Biochemist: The target is the BsuPI proteinase inhibitor domain-containing protein from Capsulimonas corticalis. Its site mixes greasy side chains, charges and strand backbone, so how does a binder cover the hydrophobic parts while satisfying the polar ones?

The target sequence is MKMLTPKNTILVLSVWAMLAYANDAHAGVAPKKTTASSNAAQPLRATLTLKTIHPSFYADEPVVVDATVKNISRSPVSVQITGPADAYEITVVQHPGNESRKSLYYDDLSNRHELLSIRIQPLKLGEQYTERMNLSRLYDLTLNGKYQVQMNWKVSFAEDASTVDHLSSDTQFFVANDNKPTAEK

Our starting 70-residue minibinder is SLTRKQLRRLKRVLRRERKKSKGKERKFFKFLEKIVDKMLKNGISKEDLIIYAMTYAAESDIEATIVLYN

The two are predicted to dock like this:
């Protein structure tokens, strides 16, 4: 049984060998080694896709974003699935302007009580992992206008001897209040 | 970062889990014990431990959850 609630020095461990894999015989692209922290000219081994469920939202409507990591290479990859402020970073900017105000909830995630948290999802060629996020819980998105979301998710490829790469993606959405947007402010 | 006391505690737990496990899981715990030994000797960071675990898990097709509390 997994226990995530902190208790006086309780360590919870769970390790599963993934014996079954998708029987889909993906003959996907087997790109060369890719390092996301280096040059942009290298072939990608995995993709991060960031997509809002709608192109625009009312100010009182949760802004929902799907983030999908897909392995498109023969080199196995793993992602940490410990959530925002740990596994990945999300930055929201309102145009024209600066980064939107982070919520107290998002700030508090950076002050985790766990001494160590490792939650790993391995992905073989063609496999993917999707996380659905309520972005309104992470940022104050109540001002009308255009927003840009950037995400940076840490991954590790098996062939890259204990290194981390970063997958990046961005998308945009609009917030409109009372059907009268004020985006050009 | 983890203290030496916390690292020794982690190693004891990993050893216990290794003794209960077999196959891929046993090898994974054995690997993690070795990394913790390196952390005790020369201060490899907690972040490096996580990266080592991620790389091994990718290579070995292991889904893992490891959480250490105060």
């Amino acid at each position: 049984m997994k226990m995530l609630t902190p208790k006086n020095t309780i360590l919870v461990l769970s390790v599963w060998a993934m014996l079954a894999y998708a029987n889909d015989a993906h003959a996907g692209v087997a790109p060369k080694k890719t390092t996301a922290s280096s040059n942009a000219a290298q072939p990608l081994r995995a993709t991060l896709t960031l997509k809002t469920i709608h192109p625009s939202f009312y100010a009182d409507e949760p802004v929902v974003v799907d983030a999908t990591v897909k392995n498109i290479s023969r080199s196995p990859v793993s992602v940490q699935i410990t959530g925002p402020a740990d596994a990945y970073e999300i930055t929201v900017v309102q145009h024209p302007g600066n980064e939107s105000r982070k919520s107290l909830y998002y700030d508090d995630l950076s002050n985790r009580h766990e001494l160590l948290s490792i939650r790993i999802q391995p992905l073989k060629l063609g496999e993917q992992y999707t996380e659905r996020m309520n972005l309104s819980r992470l940022y104050d998105l109540t001002l009308n206008g255009k927003y840009q979301v950037q995400m940076n998710w840490k991954v590790s490829f098996a062939e890259d001897a204990s290194t981390v790469d970063h997958l990046s993606s961005d998308t945009q959405f609009f917030v409109a209040n009372d059907n009268k947007p004020t985006a050009e402010k | 970062s983890l203290t030496r006391k916390q690292l020794r505690r982690l190693k004891r737990v990993l050893r216990r889990e290794r003794k209960k496990s077999k196959g891929k899981e046993r090898k994974f715990f054995k690997f993690l014990e070795k990394i913790v030994d390196k952390m005790l000797k020369n201060g490899i960071s907690k972040e490096d431990l996580i990266i080592y675990a991620m790389t091994y898990a990718a290579e070995s097709d292991i889904e893992a959850t490891i959480v250490l509390y105060n």

Structural biologist: It pairs a strand with target residues L115 to I120 and lays its third helix alongside. All structures and outcomes here are computed, so they are plausible but untested.

Biochemist: What does T65→D do in the binder's strand?

Structural biologist: T65 rests against the target's R119. The design is predicted to bind about as well as the start, and is set aside. Aspartate adds a salt bridge to R119, but an exposed ion pair may barely repay the cost of shedding water.

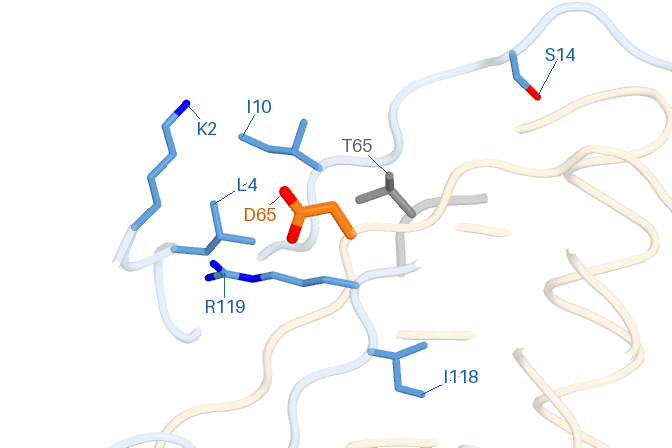
T65→D near target I118 and R119, with the old side chain gray, the new one orange and target residues blue. These views use one predicted model apiece and draw its polar contacts as dashes; only those that persist from model to model count as bonds in the text.

Biochemist: And I62→A/T65→D?

Structural biologist: Besides T65 on R119, this changes the binder's loop residue I62, which grazes target V15, I120 and P122. Predicted binding is far worse, with no reliable placement. Since T65→D alone is neutral, suspicion falls on I62→A, perhaps because isoleucine supports the loop leading into the strand.

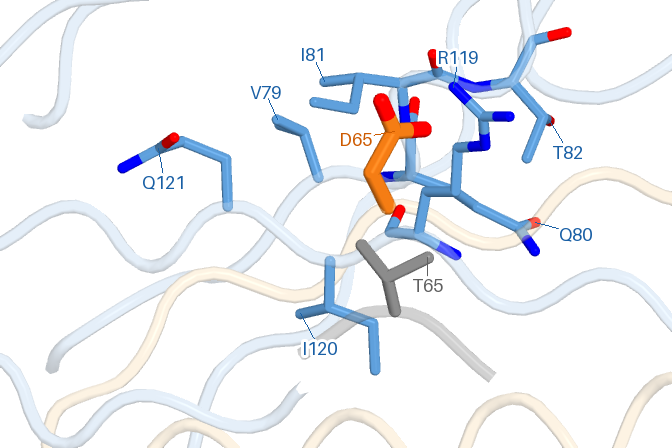
T65→D near target R119, I120 and Q121, with the variant overlaid on the earlier pose.

Biochemist: What about A64→V?

Structural biologist: The binder's A64 makes a backbone hydrogen bond with target I120. This design is predicted to bind better and becomes the current lead. Valine keeps that bond and also packs against I120, while binder E63 gains a hydrogen bond to target Q121. A branched hydrophobic side chain probably suits both the strand and its greasy neighbor.

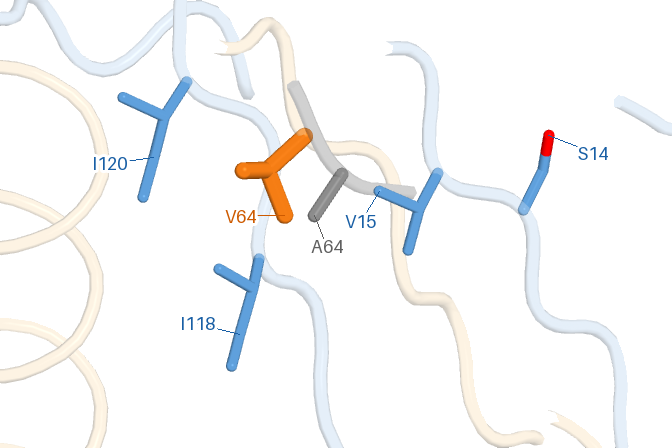
A64→V beside target I118 and I120.

Biochemist: Next, A57→S in the third helix?

Structural biologist: A57 sits against target I120. With serine, the design is predicted to bind much worse than the current lead. It only brushes I120 and nearby residues, the pose shifts, and binder L2, Q6 and K46 lose their contacts with target L115. A hydroxyl is probably costly against this nonpolar surface.

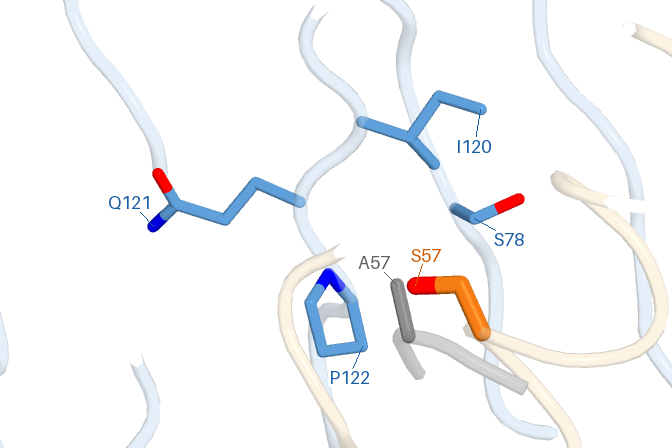
A57→S among target S78, I120, Q121 and P122.

Biochemist: Suppose we make A57→S/Y69→K?

Structural biologist: A57 touches target I120, and Y69, just past the binder's strand, lies against target E114. The pair is predicted to bind worse. The pose again shifts and loses those L115 contacts, and lysine only skims target M18 and Y21. The drop is smaller than with serine alone, though the contacts don't say why.

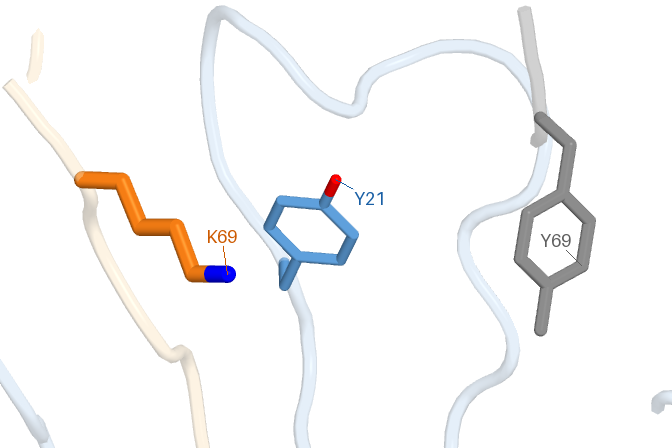
Y69→K near target Y21, with the old binder overlaid on the new pose.

Biochemist: How about S60→V/D61→G, where that helix ends?

Structural biologist: Binder S60 hardly reaches target H26, while D61 forms a salt bridge with target K124, close to the like-charged E127. The model predicts far worse binding. Valine finds no stable contact, glycine just grazes target P122, and the pose moves. Losing the bridge or loosening the turn could be responsible, but the substitutions can't be separated.

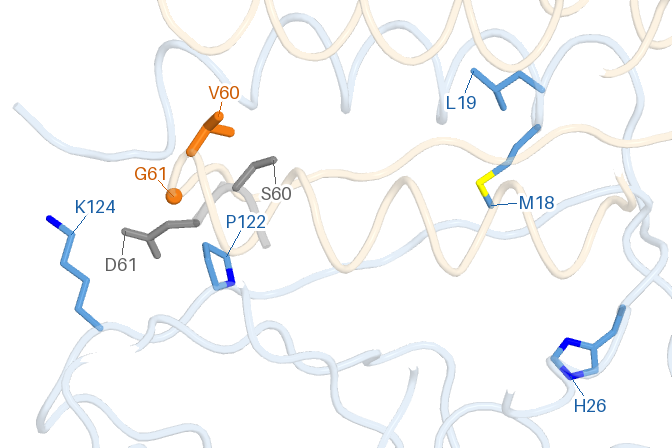
S60→V/D61→G near target H26, P122 and K124.

Biochemist: And Y52→K/T65→D?

Structural biologist: Y52, in the third helix, makes glancing contact with target S162, and T65 lies on target R119. Together they are predicted to bind better, so both join V64 in the current lead. Lysine remains peripheral, aspartate bridges to R119, and binder V64 now also meets target I118. T65→D was neutral before V64 arrived, and Y52→K never appears alone, so neither can take sole credit.

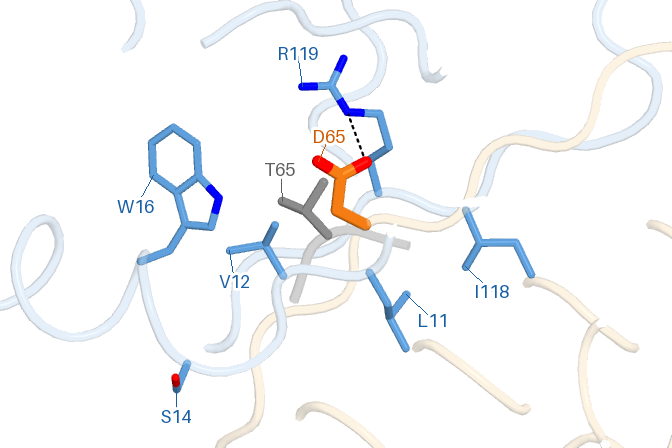
T65→D beside target I118 and R119.

Biochemist: What happens with V64→M?

Structural biologist: V64 packs against target I118 and I120 and pairs with I120's backbone. Methionine is predicted to bind far worse. It keeps the same contacts, so they don't explain the loss. Possibly a long, flexible side chain fits this space less well than compact valine.

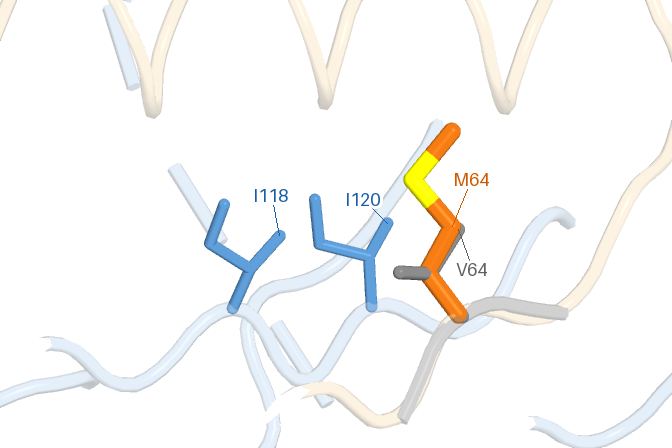
V64→M at target I118 and I120, with the old binder overlaid on the new pose.

Biochemist: Then E63→D/Y69→V?

Structural biologist: The binder's E63 hydrogen-bonds to target Q121 and touches P122, while Y69 lies on target E114. Predicted binding is much worse. Aspartate keeps the hydrogen bond and P122 and meets target W16, while valine trades E114 for target T9. Either the shorter acid or the missing ring might be to blame.

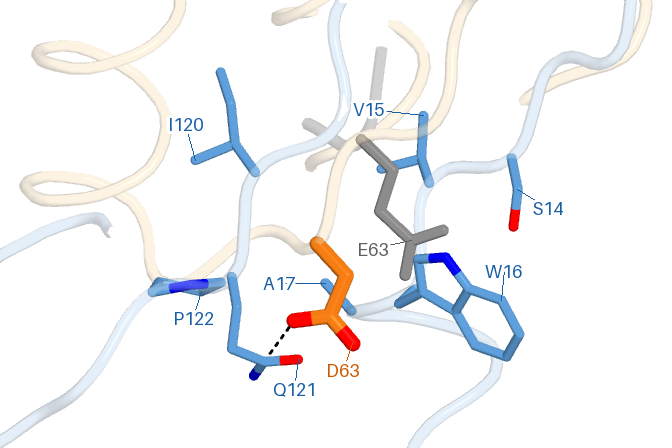
E63→D near target W16, Q121 and P122.

Biochemist: What does I51→A do?

Structural biologist: I51, in the third helix, contacts the target's S162, T163 and V164 loop. This design is predicted to bind better and takes over as the current lead. Alanine touches only S162. Fewer contacts aren't an obvious advantage, but it may relieve crowding, and alanine favors helices.

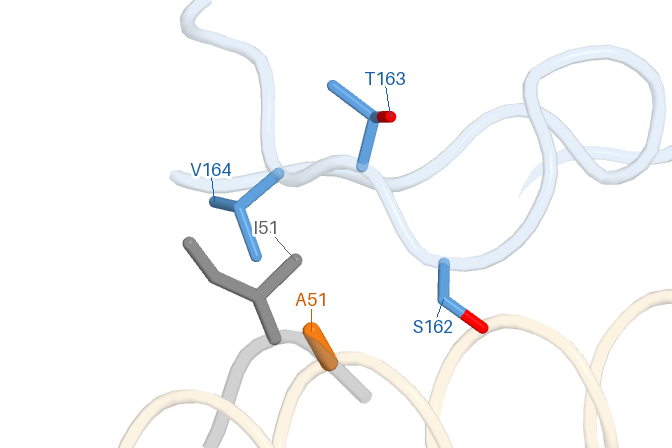
I51→A facing target S162, T163 and V164.

Biochemist: And I66→F/V67→P, within the binder's strand?

Structural biologist: I66 pairs with the backbone of target I118 and touches L13, while V67 lies against target E114. The prediction is far worse binding, and no dependable pose emerges. Proline lacks a backbone NH and tends to disrupt strands, and phenylalanine may be too bulky. Either could do the damage.

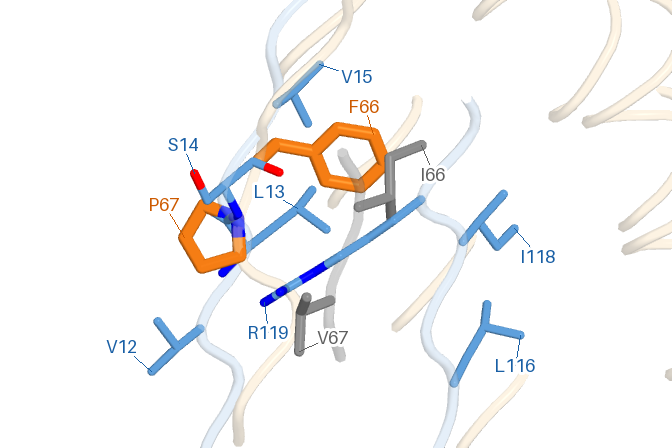
I66→F/V67→P near target L13, L116 and I118, with the variant overlaid on the earlier pose.

Biochemist: What about F29→H in the second helix?

Structural biologist: F29 leans on target V15. Histidine is predicted to bind worse. It holds no consistent target contact, and binder V67 loses target E114. The smaller, more polar ring is probably a poorer partner for valine.

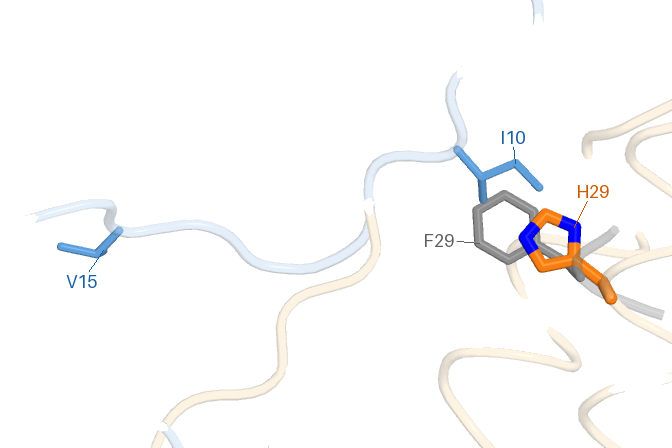
F29→H near target I10 and V15.

Biochemist: And N70→W at the binder's C-terminus?

Structural biologist: N70 touches target L115. Predicted binding is essentially unchanged, so the current lead stays. Tryptophan packs against target E114 and L116 and gains a backbone hydrogen bond with E114, but binder L2, Q6 and K46 let go of L115. Gains and losses seem to cancel.

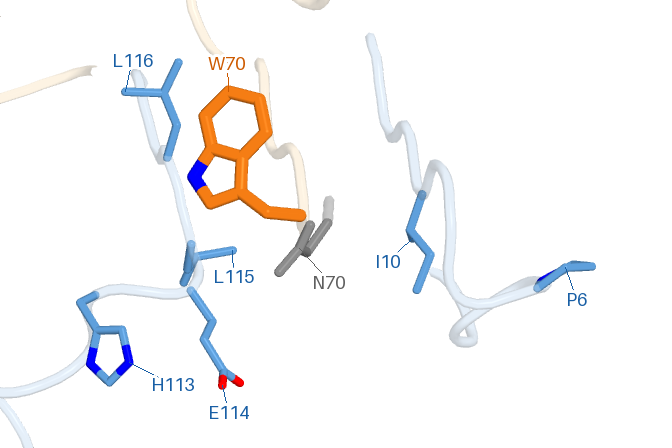
N70→W beside target E114, L115 and L116.

Biochemist: How does L68→K fare?

Structural biologist: L68, in the binder's strand, packs against target L11 and L115 and makes backbone hydrogen bonds with L115 and L116. The design is predicted to bind far worse, and the model cannot place it with confidence. Putting a charge among leucines likely destabilizes this end of the strand pairing.

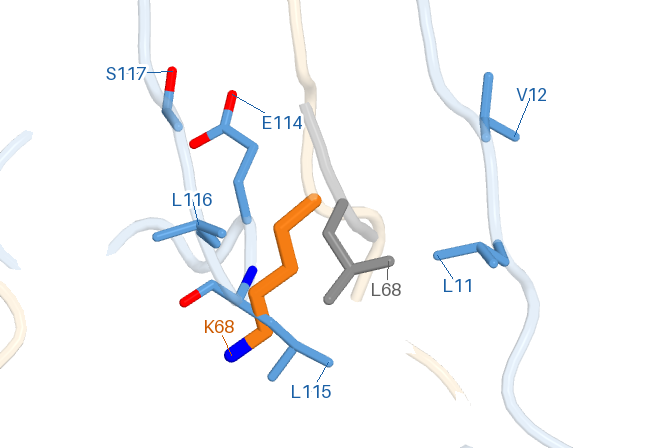
L68→K near target L11, L115 and L116, with the variant overlaid on the earlier pose.

Biochemist: What about E63→L?

Structural biologist: E63 contacts target Q121 and P122, hydrogen-bonding to the former. Leucine is predicted to bind about equally well and isn't kept. It instead touches target T9 and makes backbone hydrogen bonds with N8 and I10, while binder T55 loses its bond to target S156. New contacts with the target's N-terminal stretch may compensate, so an acid seems optional here.

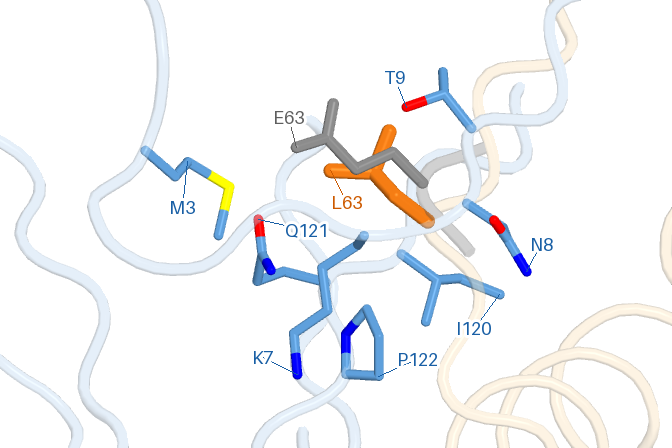
E63→L among target N8, T9, Q121 and P122.

Biochemist: And L2→P, near the binder's N-terminus?

Structural biologist: L2 packs against target L115. With proline, predicted binding is worse. The ring scarcely reaches L115, binder K46 loses its hydrogen bond to that residue's backbone, and binder I50 loses target L116. Leucine's reach probably helps hold this corner together.

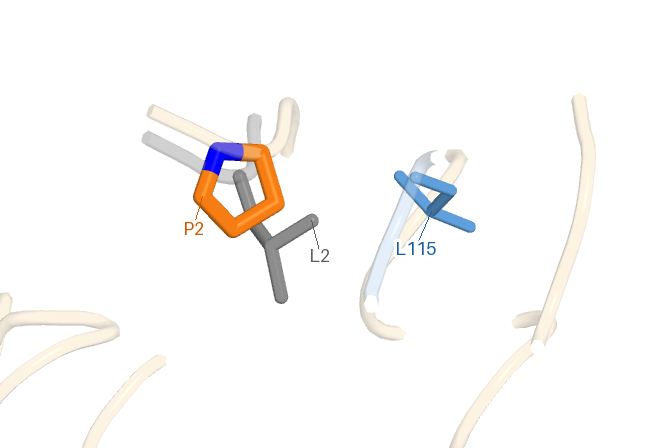
L2→P next to target L115.

Biochemist: Which design comes out best overall?

Structural biologist: The one carrying I51→A/Y52→K/A64→V/T65→D. It is predicted to bind far better than the start, with a confidently modelled interface.

Its sequence is SLTRKQLRRLKRVLRRERKKSKGKERKFFKFLEKIVDKMLKNGISKEDLIAKAMTYAAESDIEVDIVLYN

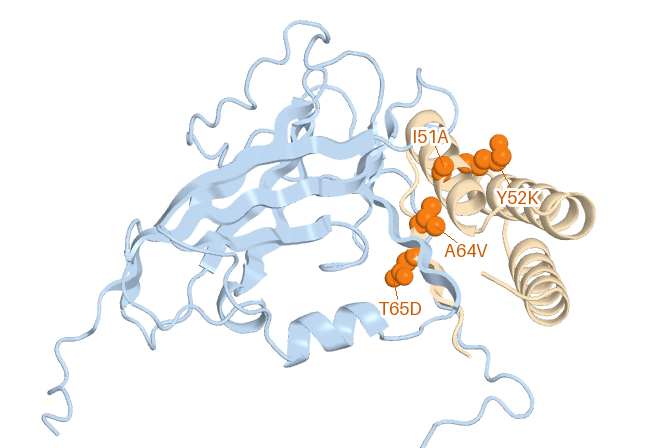
The final complex, with the target pale blue, the binder pale orange and side chains that differ from the start as orange spheres.

Biochemist: So what does this target want from a binder?

Structural biologist: The predictions favor a strand, binder residues 64 to 68, paired with target L115 to I120, with compact valine at 64 and leucine at 68. They favor nonpolar binder side chains at hydrophobic spots: L2 on target L115, F29 on V15 and A57 on I120, plus small A51 facing S162. Binder M54 and T55 anchor the helix around target S78 and S156, though neither is varied.

At the edges, the best design pairs binder D61 with target K124 and D65 with R119, without clear evidence that either bridge helps alone. Binder positions 63 and 70 tolerate at least some change. The predictions argue against serine at 57, methionine at 64, lysine at 68, histidine at 29 and proline at 2. More tentatively, avoid trimming I62, putting glycine at 61 or introducing proline into the strand.